The target was a DUF4258 domain-containing protein from Methylocystis.

Target sequence: MSAAPEPQFATETVWIREYAATYLPRETGFTYTPEMLRRENVSVVDLRNVFRLGTVTYANKLDGPGALWIIEGSDGDGGSICAQLWVISETLEVTVRRVKRVKTLEEPGNAA

Starting nanobody, numbered sequentially: EVQLVESGGGLVQAGGSLRLSCVASGITDPNPTLAWYRQPPGNERDWVATILRTVPMYADSVKGRFTVSRDNAKNTLYLQMNSLEPEDTATYYCWDIDNKIWGQGTLVTVSS

Predicted starting complex, target first:
Amino acid sequence: MSAAPEPQFATETVWIREYAATYLPRETGFTYTPEMLRRENVSVVDLRNVFRLGTVTYANKLDGPGALWIIEGSDGDGGSICAQLWVISETLEVTVRRVKRVKTLEEPGNAA
Amino acid sequence: EVQLVESGGGLVQAGGSLRLSCVASGITDPNPTLAWYRQPPGNERDWVATILRTVPMYADSVKGRFTVSRDNAKNTLYLQMNSLEPEDTATYYCWDIDNKIWGQGTLVTVSS
């Protein structure tokens, strides 16, 4: 019997959740640009919930320091928030480079 | 006052194993984020491994050979080093990421 497939990026998903558990109660959390959040109508609370409850759906090492991760989580209103993160896991630096609010995906005819 | 004291370094032949310890004192955080770094002779300090709560992360160069763990009852961080290579020769340092405190280091020399 073959093993069931492992979820993609499970290690990264656990890492960001442990990061959130450790640092979000403190003031020394992740870096972000408030204007970026306002443009996408995303609150800091929304973003913190994405870190706590979201799933990493993409991760790739960069040529320079760190890796680029994409995390997705519920916006609490039937849609999703995707955040593009620059993560230097060895120093625990997390920078939110982009956020995007994504509407609820229905079973589509394969949107682009 | 936070203090980190490393021990367990020494001379070992290639292919051998060593276990390093880092005893922490004065830390008030029940789950401190601690890391191992190493500084090869004449080079800059390189990241080896970090443990964030229960999640270890490793540099690619040591994955599969080194294991980080900790014993919170003893306030001790461990680094088990197996299959040592001459390139692992370095002074190994314990680092408390949140308090920004280094230990004094322990020298590991791997001979061919």

All structures and changes in binding were computed, not measured.

## Mutant 1: positions 53 and 97

The binder's edits were R to I at position 53 in CDR2 and I to V at position 97 in CDR3. R53 had touched target A21 and formed a salt bridge with target E18, while I97 lay against target L92. Our calculations indicated that the pair favored complex formation, and this mutant became the parent.

V97 still touched L92. The salt bridge was gone, but E18 gained hydrogen bonds from the backbone of binder residues 53 to 55 and the T54 side chain. This network may have outweighed the lost charge pair, though neither edit was tested alone.

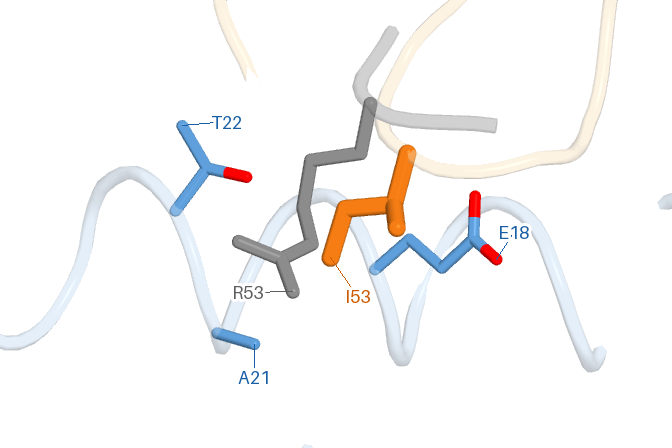
R to I at position 53, with the old side chain gray, the new one orange, and target E18, A21 and T22 blue. Dashes in these pictures mark polar contacts in a single prediction; the discussion ignores those that don't recur across predictions.

## Mutant 2: positions 52 and 53

L to R at position 52 accompanied I to N at position 53. In CDR2, L52 had nestled against target W15, E18 and Y19, and I53 against E18. This variant was predicted to bind far worse and was dropped. No reliable pose emerged, so the contacts could not explain the loss.

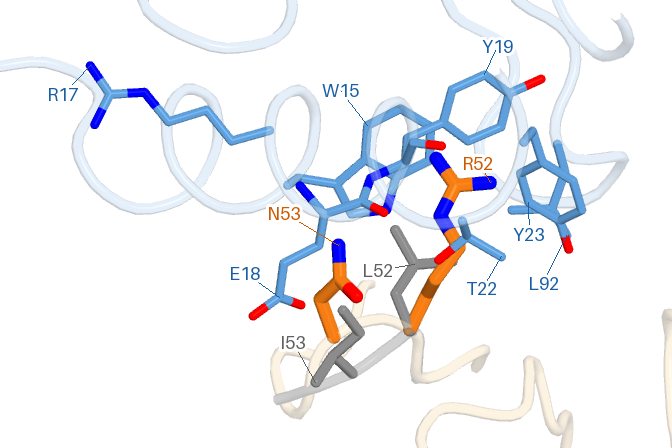
L to R at position 52 and I to N at position 53, overlaid on the parent's pose near target W15, E18 and Y19.

## Mutant 3: position 52

L to R at position 52 was made alone, replacing the leucine beside target W15, E18 and Y19. Per the model, binding fell sharply, and the parent stayed. The pose was uncertain, but a long, charged side chain plausibly suited this largely aromatic patch poorly, even with E18 nearby.

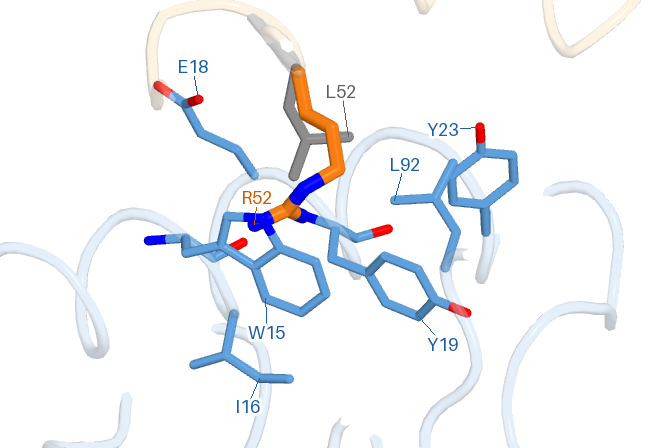
L to R at position 52, overlaid on the parent's pose near target W15, E18 and Y19.

## Mutant 4: position 98

D to W at position 98 replaced a CDR3 residue that touched and hydrogen-bonded to target Y23. The calculations indicated that this strongly disfavored complex formation, and it was discarded. The binder could not be placed reliably. Tryptophan probably cost a hydrogen-bond acceptor while adding awkward bulk.

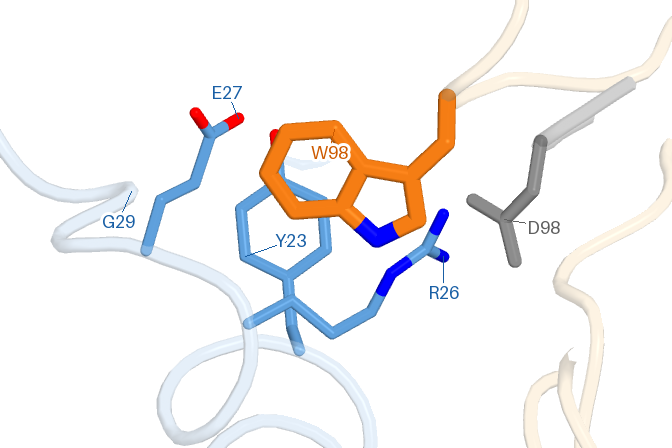
D to W at position 98, near target Y23 and R26.

## Mutant 5: position 55

V to R at position 55 changed a CDR2 residue resting on target V14, W15 and E18, its backbone bonded to E18. The variant was predicted to bind much worse and was set aside. No dependable pose resulted, but arginine may have disrupted the loop's close fit against the helix.

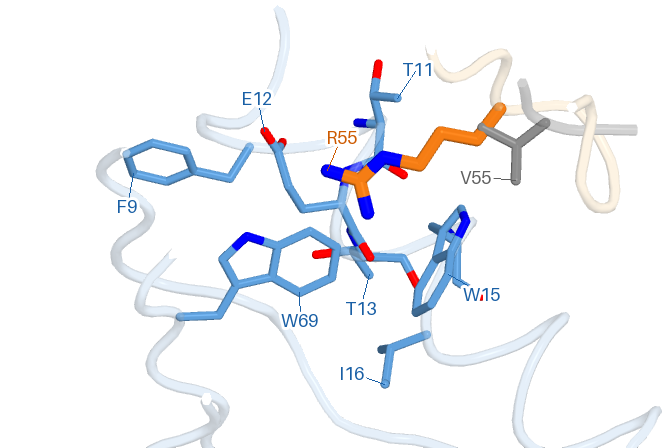
V to R at position 55, overlaid on the parent's pose near target T11, E12 and W15.

## Mutant 6: position 56

P to L at position 56 altered a CDR2 residue that only grazed target T11. Modelled binding dropped steeply, so proline remained. The pose was unresolved, and so marginal a contact did not explain the loss.

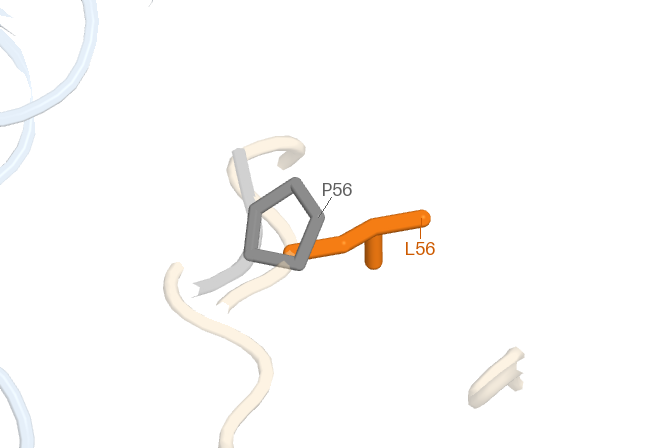
P to L at position 56, with no target residue close enough to draw.

## Mutant 7: position 57

M to E at position 57 replaced the CDR2 methionine lying against target W15, W69 and S89. Our calculations weighed heavily against complex formation, and the edit was dropped. Although the geometry was uncertain, burying a carboxylate beside two tryptophans would likely be costly.

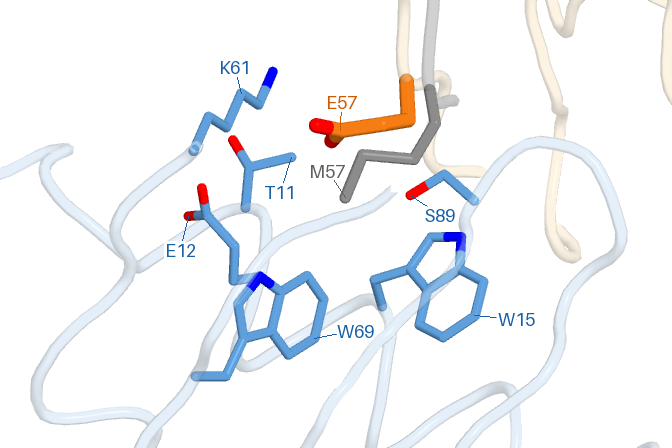
M to E at position 57, near target W15, W69 and S89.

## Mutant 8: position 33

T to Y at position 33 changed a CDR1 residue that hydrogen-bonded to target Y23 and touched target L92. This variant was expected to bind far worse, leaving the parent in place. There was no trustworthy pose, but the ring may have been too large for the space.

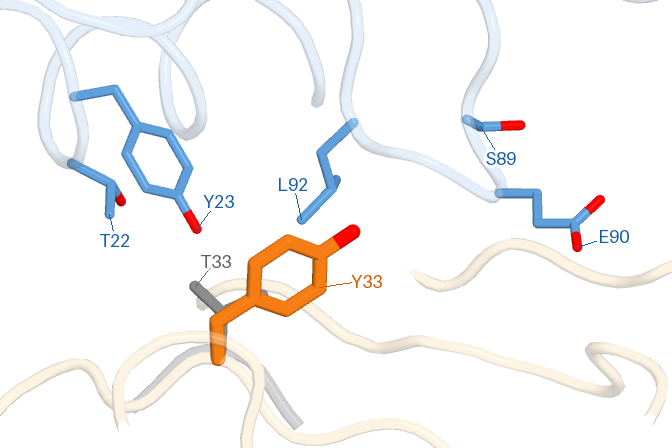
T to Y at position 33, overlaid on the parent's pose near target T22, Y23 and L92.

## Mutant 9: position 53

I to V at position 53 shortened a residue that met target E18 through packing and a backbone hydrogen bond. Per the model, binding moved downward, and isoleucine stayed. Valine still touched E18 but lacked the hydrogen bond, suggesting that side-chain shape influenced how the backbone sat.

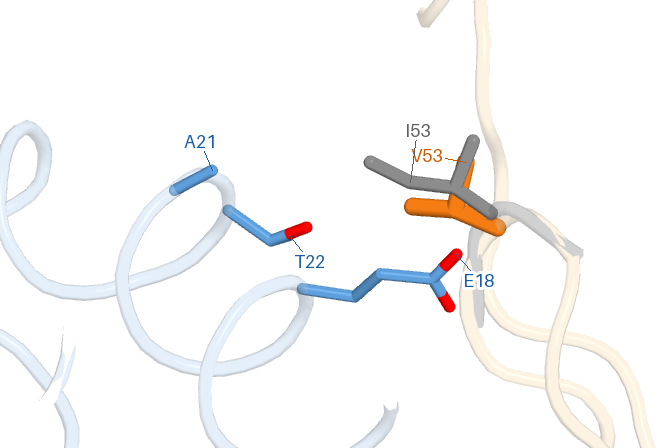
I to V at position 53, near target E18, A21 and T22.

## Mutant 10: position 33

T to P at position 33 replaced the threonine contacting target Y23 and L92. The calculations indicated that this favored complex formation, and the mutant became the parent.

Proline gave up the Y23 hydrogen bond and rested on target T22 and L92. Binder L52 also reached L92, and binder T50 gained a hydrogen bond to the backbone of target E90. The compact, rigid ring may have helped seat these neighbors.

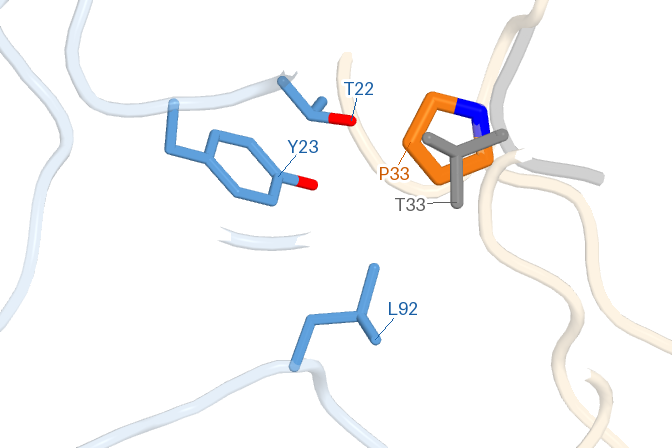
T to P at position 33, near target T22, Y23 and L92.

## Mutant 11: position 57

M to I at position 57 put a branched side chain where methionine touched target W15, W69 and S89. The variant was expected to bind worse and was not kept. Isoleucine retained W15 and S89 but lost W69, probably for lack of reach.

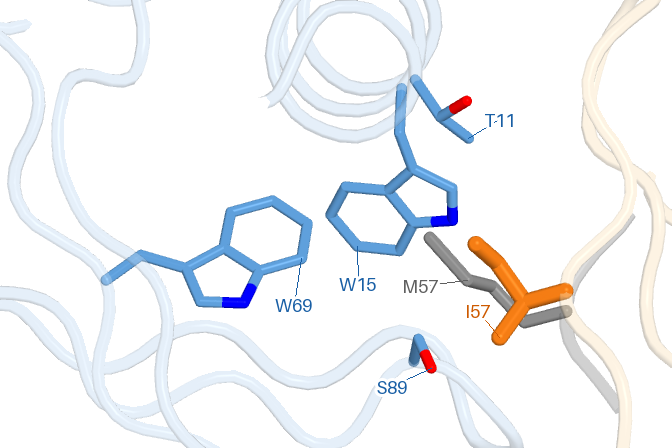
M to I at position 57, near target W15, W69 and S89.

## Mutant 12: positions 52 and 97

L to F at position 52 came with V to Q at position 97. Both old residues touched target L92, and L52 also met target W15, E18 and Y19. Modelled binding fell far below the parent's, and both edits were discarded. No reliable pose was available to distinguish crowding by phenylalanine from unwelcome polarity at position 97.

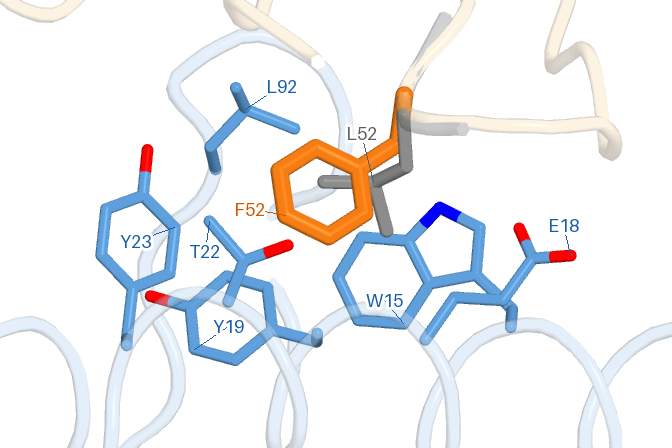
L to F at position 52, near target W15, Y19 and L92.

## Mutant 13: position 57

M to Y at position 57 introduced a ring where methionine met target W15, W69 and S89. Our calculations indicated that this strongly disfavored complex formation, so methionine stayed. Tyrosine kept those partners, touched target T11 and hydrogen-bonded to target E12, while binder T50 lost its bond to target E90. The stiffer side chain may have shifted the binder.

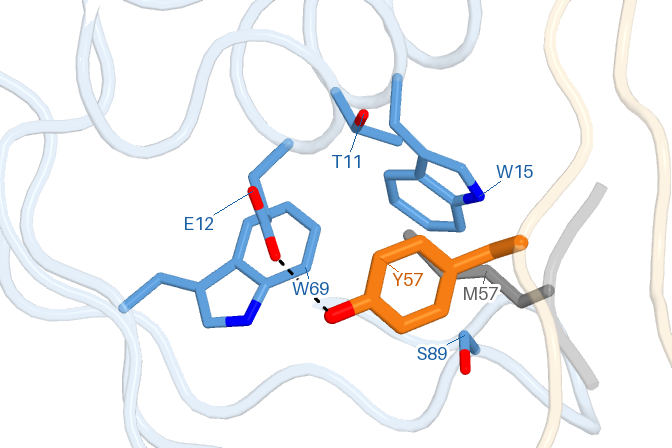
M to Y at position 57, near target E12, W15 and W69.

## Mutant 14: position 56

P to A at position 56 changed a residue with no persistent target contact in this parent. The variant was predicted to bind better, and it became the parent. Alanine made no persistent contact either, so contacts did not explain the gain. A small residue might have relaxed the loop in a way the bulkier leucine could not.

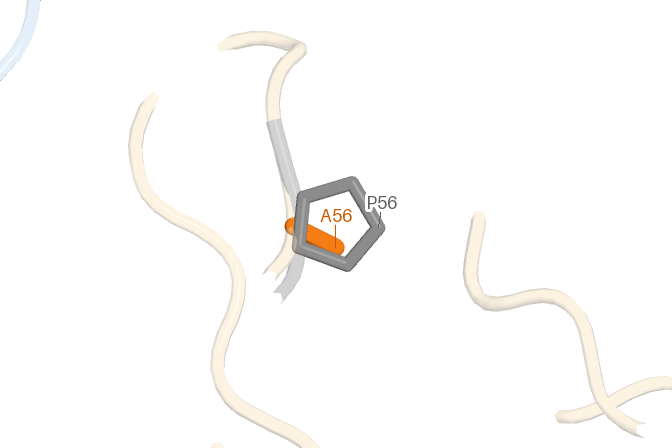
P to A at position 56, with no target residue close enough to draw.

## Mutant 15: positions 33 and 53

P to T at position 33 and I to R at position 53 restored two starting residues. P33 had touched target T22 and L92, and I53 had engaged target E18. Per the model, binding declined steeply, and the parent was retained.

The hydrogen bond to target Y23 and the E18 salt bridge returned. However, position 53 lost its backbone bond, binder T50 lost its bond to target E90, and both T50 and binder L52 left L92. The parent's fit apparently mattered more than the restored polar contacts.

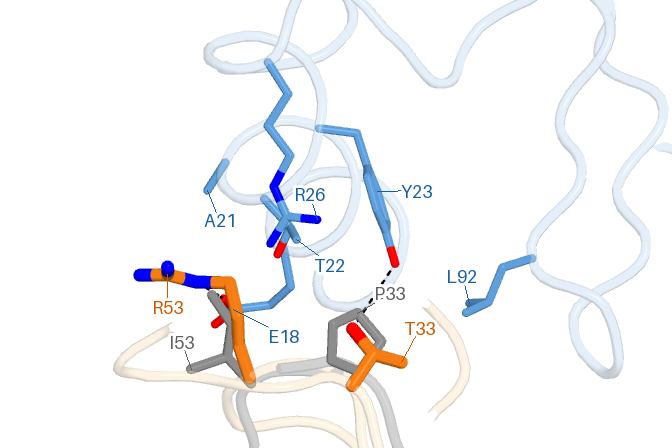
P to T at position 33 and I to R at position 53, near target E18, T22, Y23 and L92.

## Mutant 16: position 57

M to Y at position 57 was repeated in the parent carrying A56, where methionine touched target T11, W15, W69 and S89. Complex formation was computed to be strongly disfavored, and the edit was dropped. Tyrosine kept these contacts and hydrogen-bonded to target E12. Nothing was lost elsewhere this time, so the contacts left tyrosine's penalty unexplained.

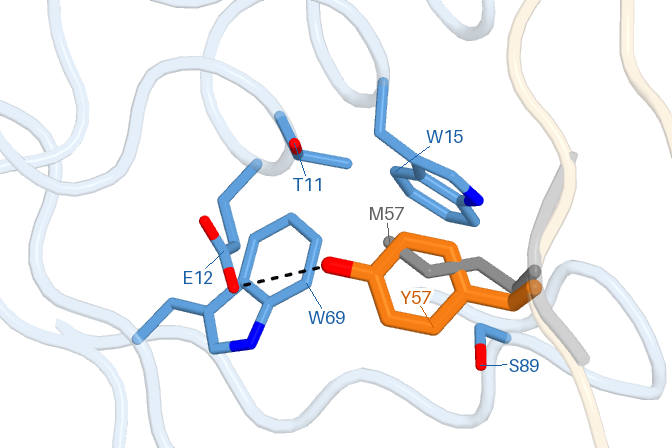
M to Y at position 57, near target T11, E12, W15 and W69.

## Mutant 17: positions 50 and 53

T to Y at position 50 accompanied I to L at position 53. In CDR2, T50 had touched target L92 and bonded to the backbone of target E90, while I53 engaged target E18. This variant was predicted to bind far worse and was not kept. Its pose was uncertain, and either crowding by tyrosine or a loop reshaped by leucine could have contributed.

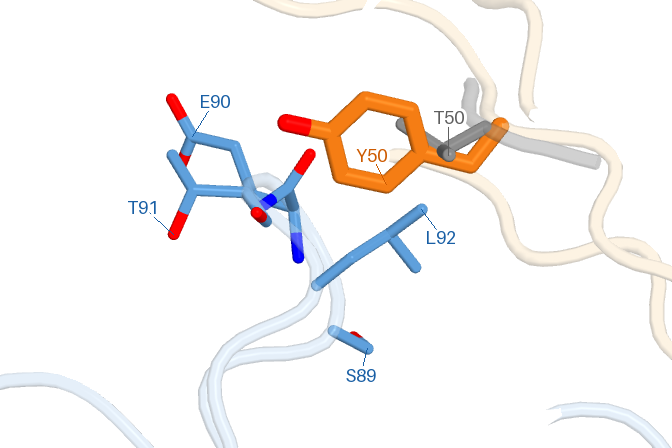
T to Y at position 50, overlaid on the parent's pose near target E90 and L92.

## The resulting design and the target's preferences

Mutant 14 was the best overall and was predicted to bind far better than the start. It carried T to P at position 33, R to I at position 53, P to A at position 56 and I to V at position 97.

Final sequence: EVQLVESGGGLVQAGGSLRLSCVASGITDPNPPLAWYRQPPGNERDWVATILITVAMYADSVKGRFTVSRDNAKNTLYLQMNSLEPEDTATYYCWDVDNKIWGQGTLVTVSS

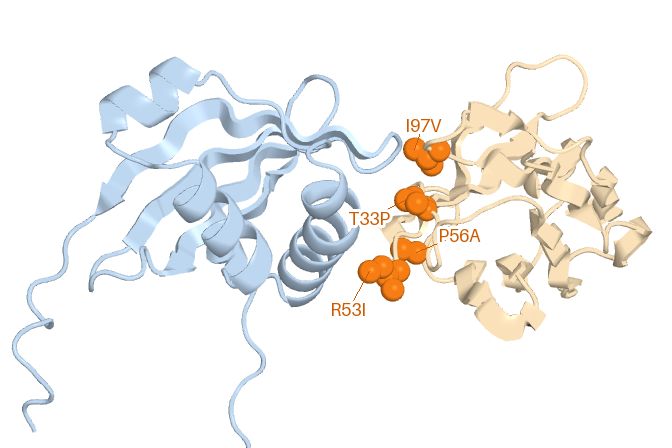
The final complex, with the target pale blue, the binder pale orange and the changed side chains as orange spheres.

The predictions favored an interface, confidently modelled in this design, built around CDR2. Binder L52, V55 and M57 supplied nonpolar side chains around target W15, with flexible methionine also reaching W69. Target E18 was best met by the backbone of binder residues 53 to 55 and the T54 hydroxyl, with isoleucine at position 53. Alanine was preferred at position 56.

Compact binder residues P33, T50 and V97 surrounded target L92, and T50 bonded to the backbone of target E90. Acidic binder residues completed the site: D98 engaged target Y23 and R26, while the unedited D29 and D60 paired with target R26 and K61, respectively.

The predictions argued against the charges tried at positions 52, 55 and 57, large rings at 33, 57 and 98, and leucine at 56. They generally favored preserving close fit over adding an isolated salt bridge or hydrogen bond.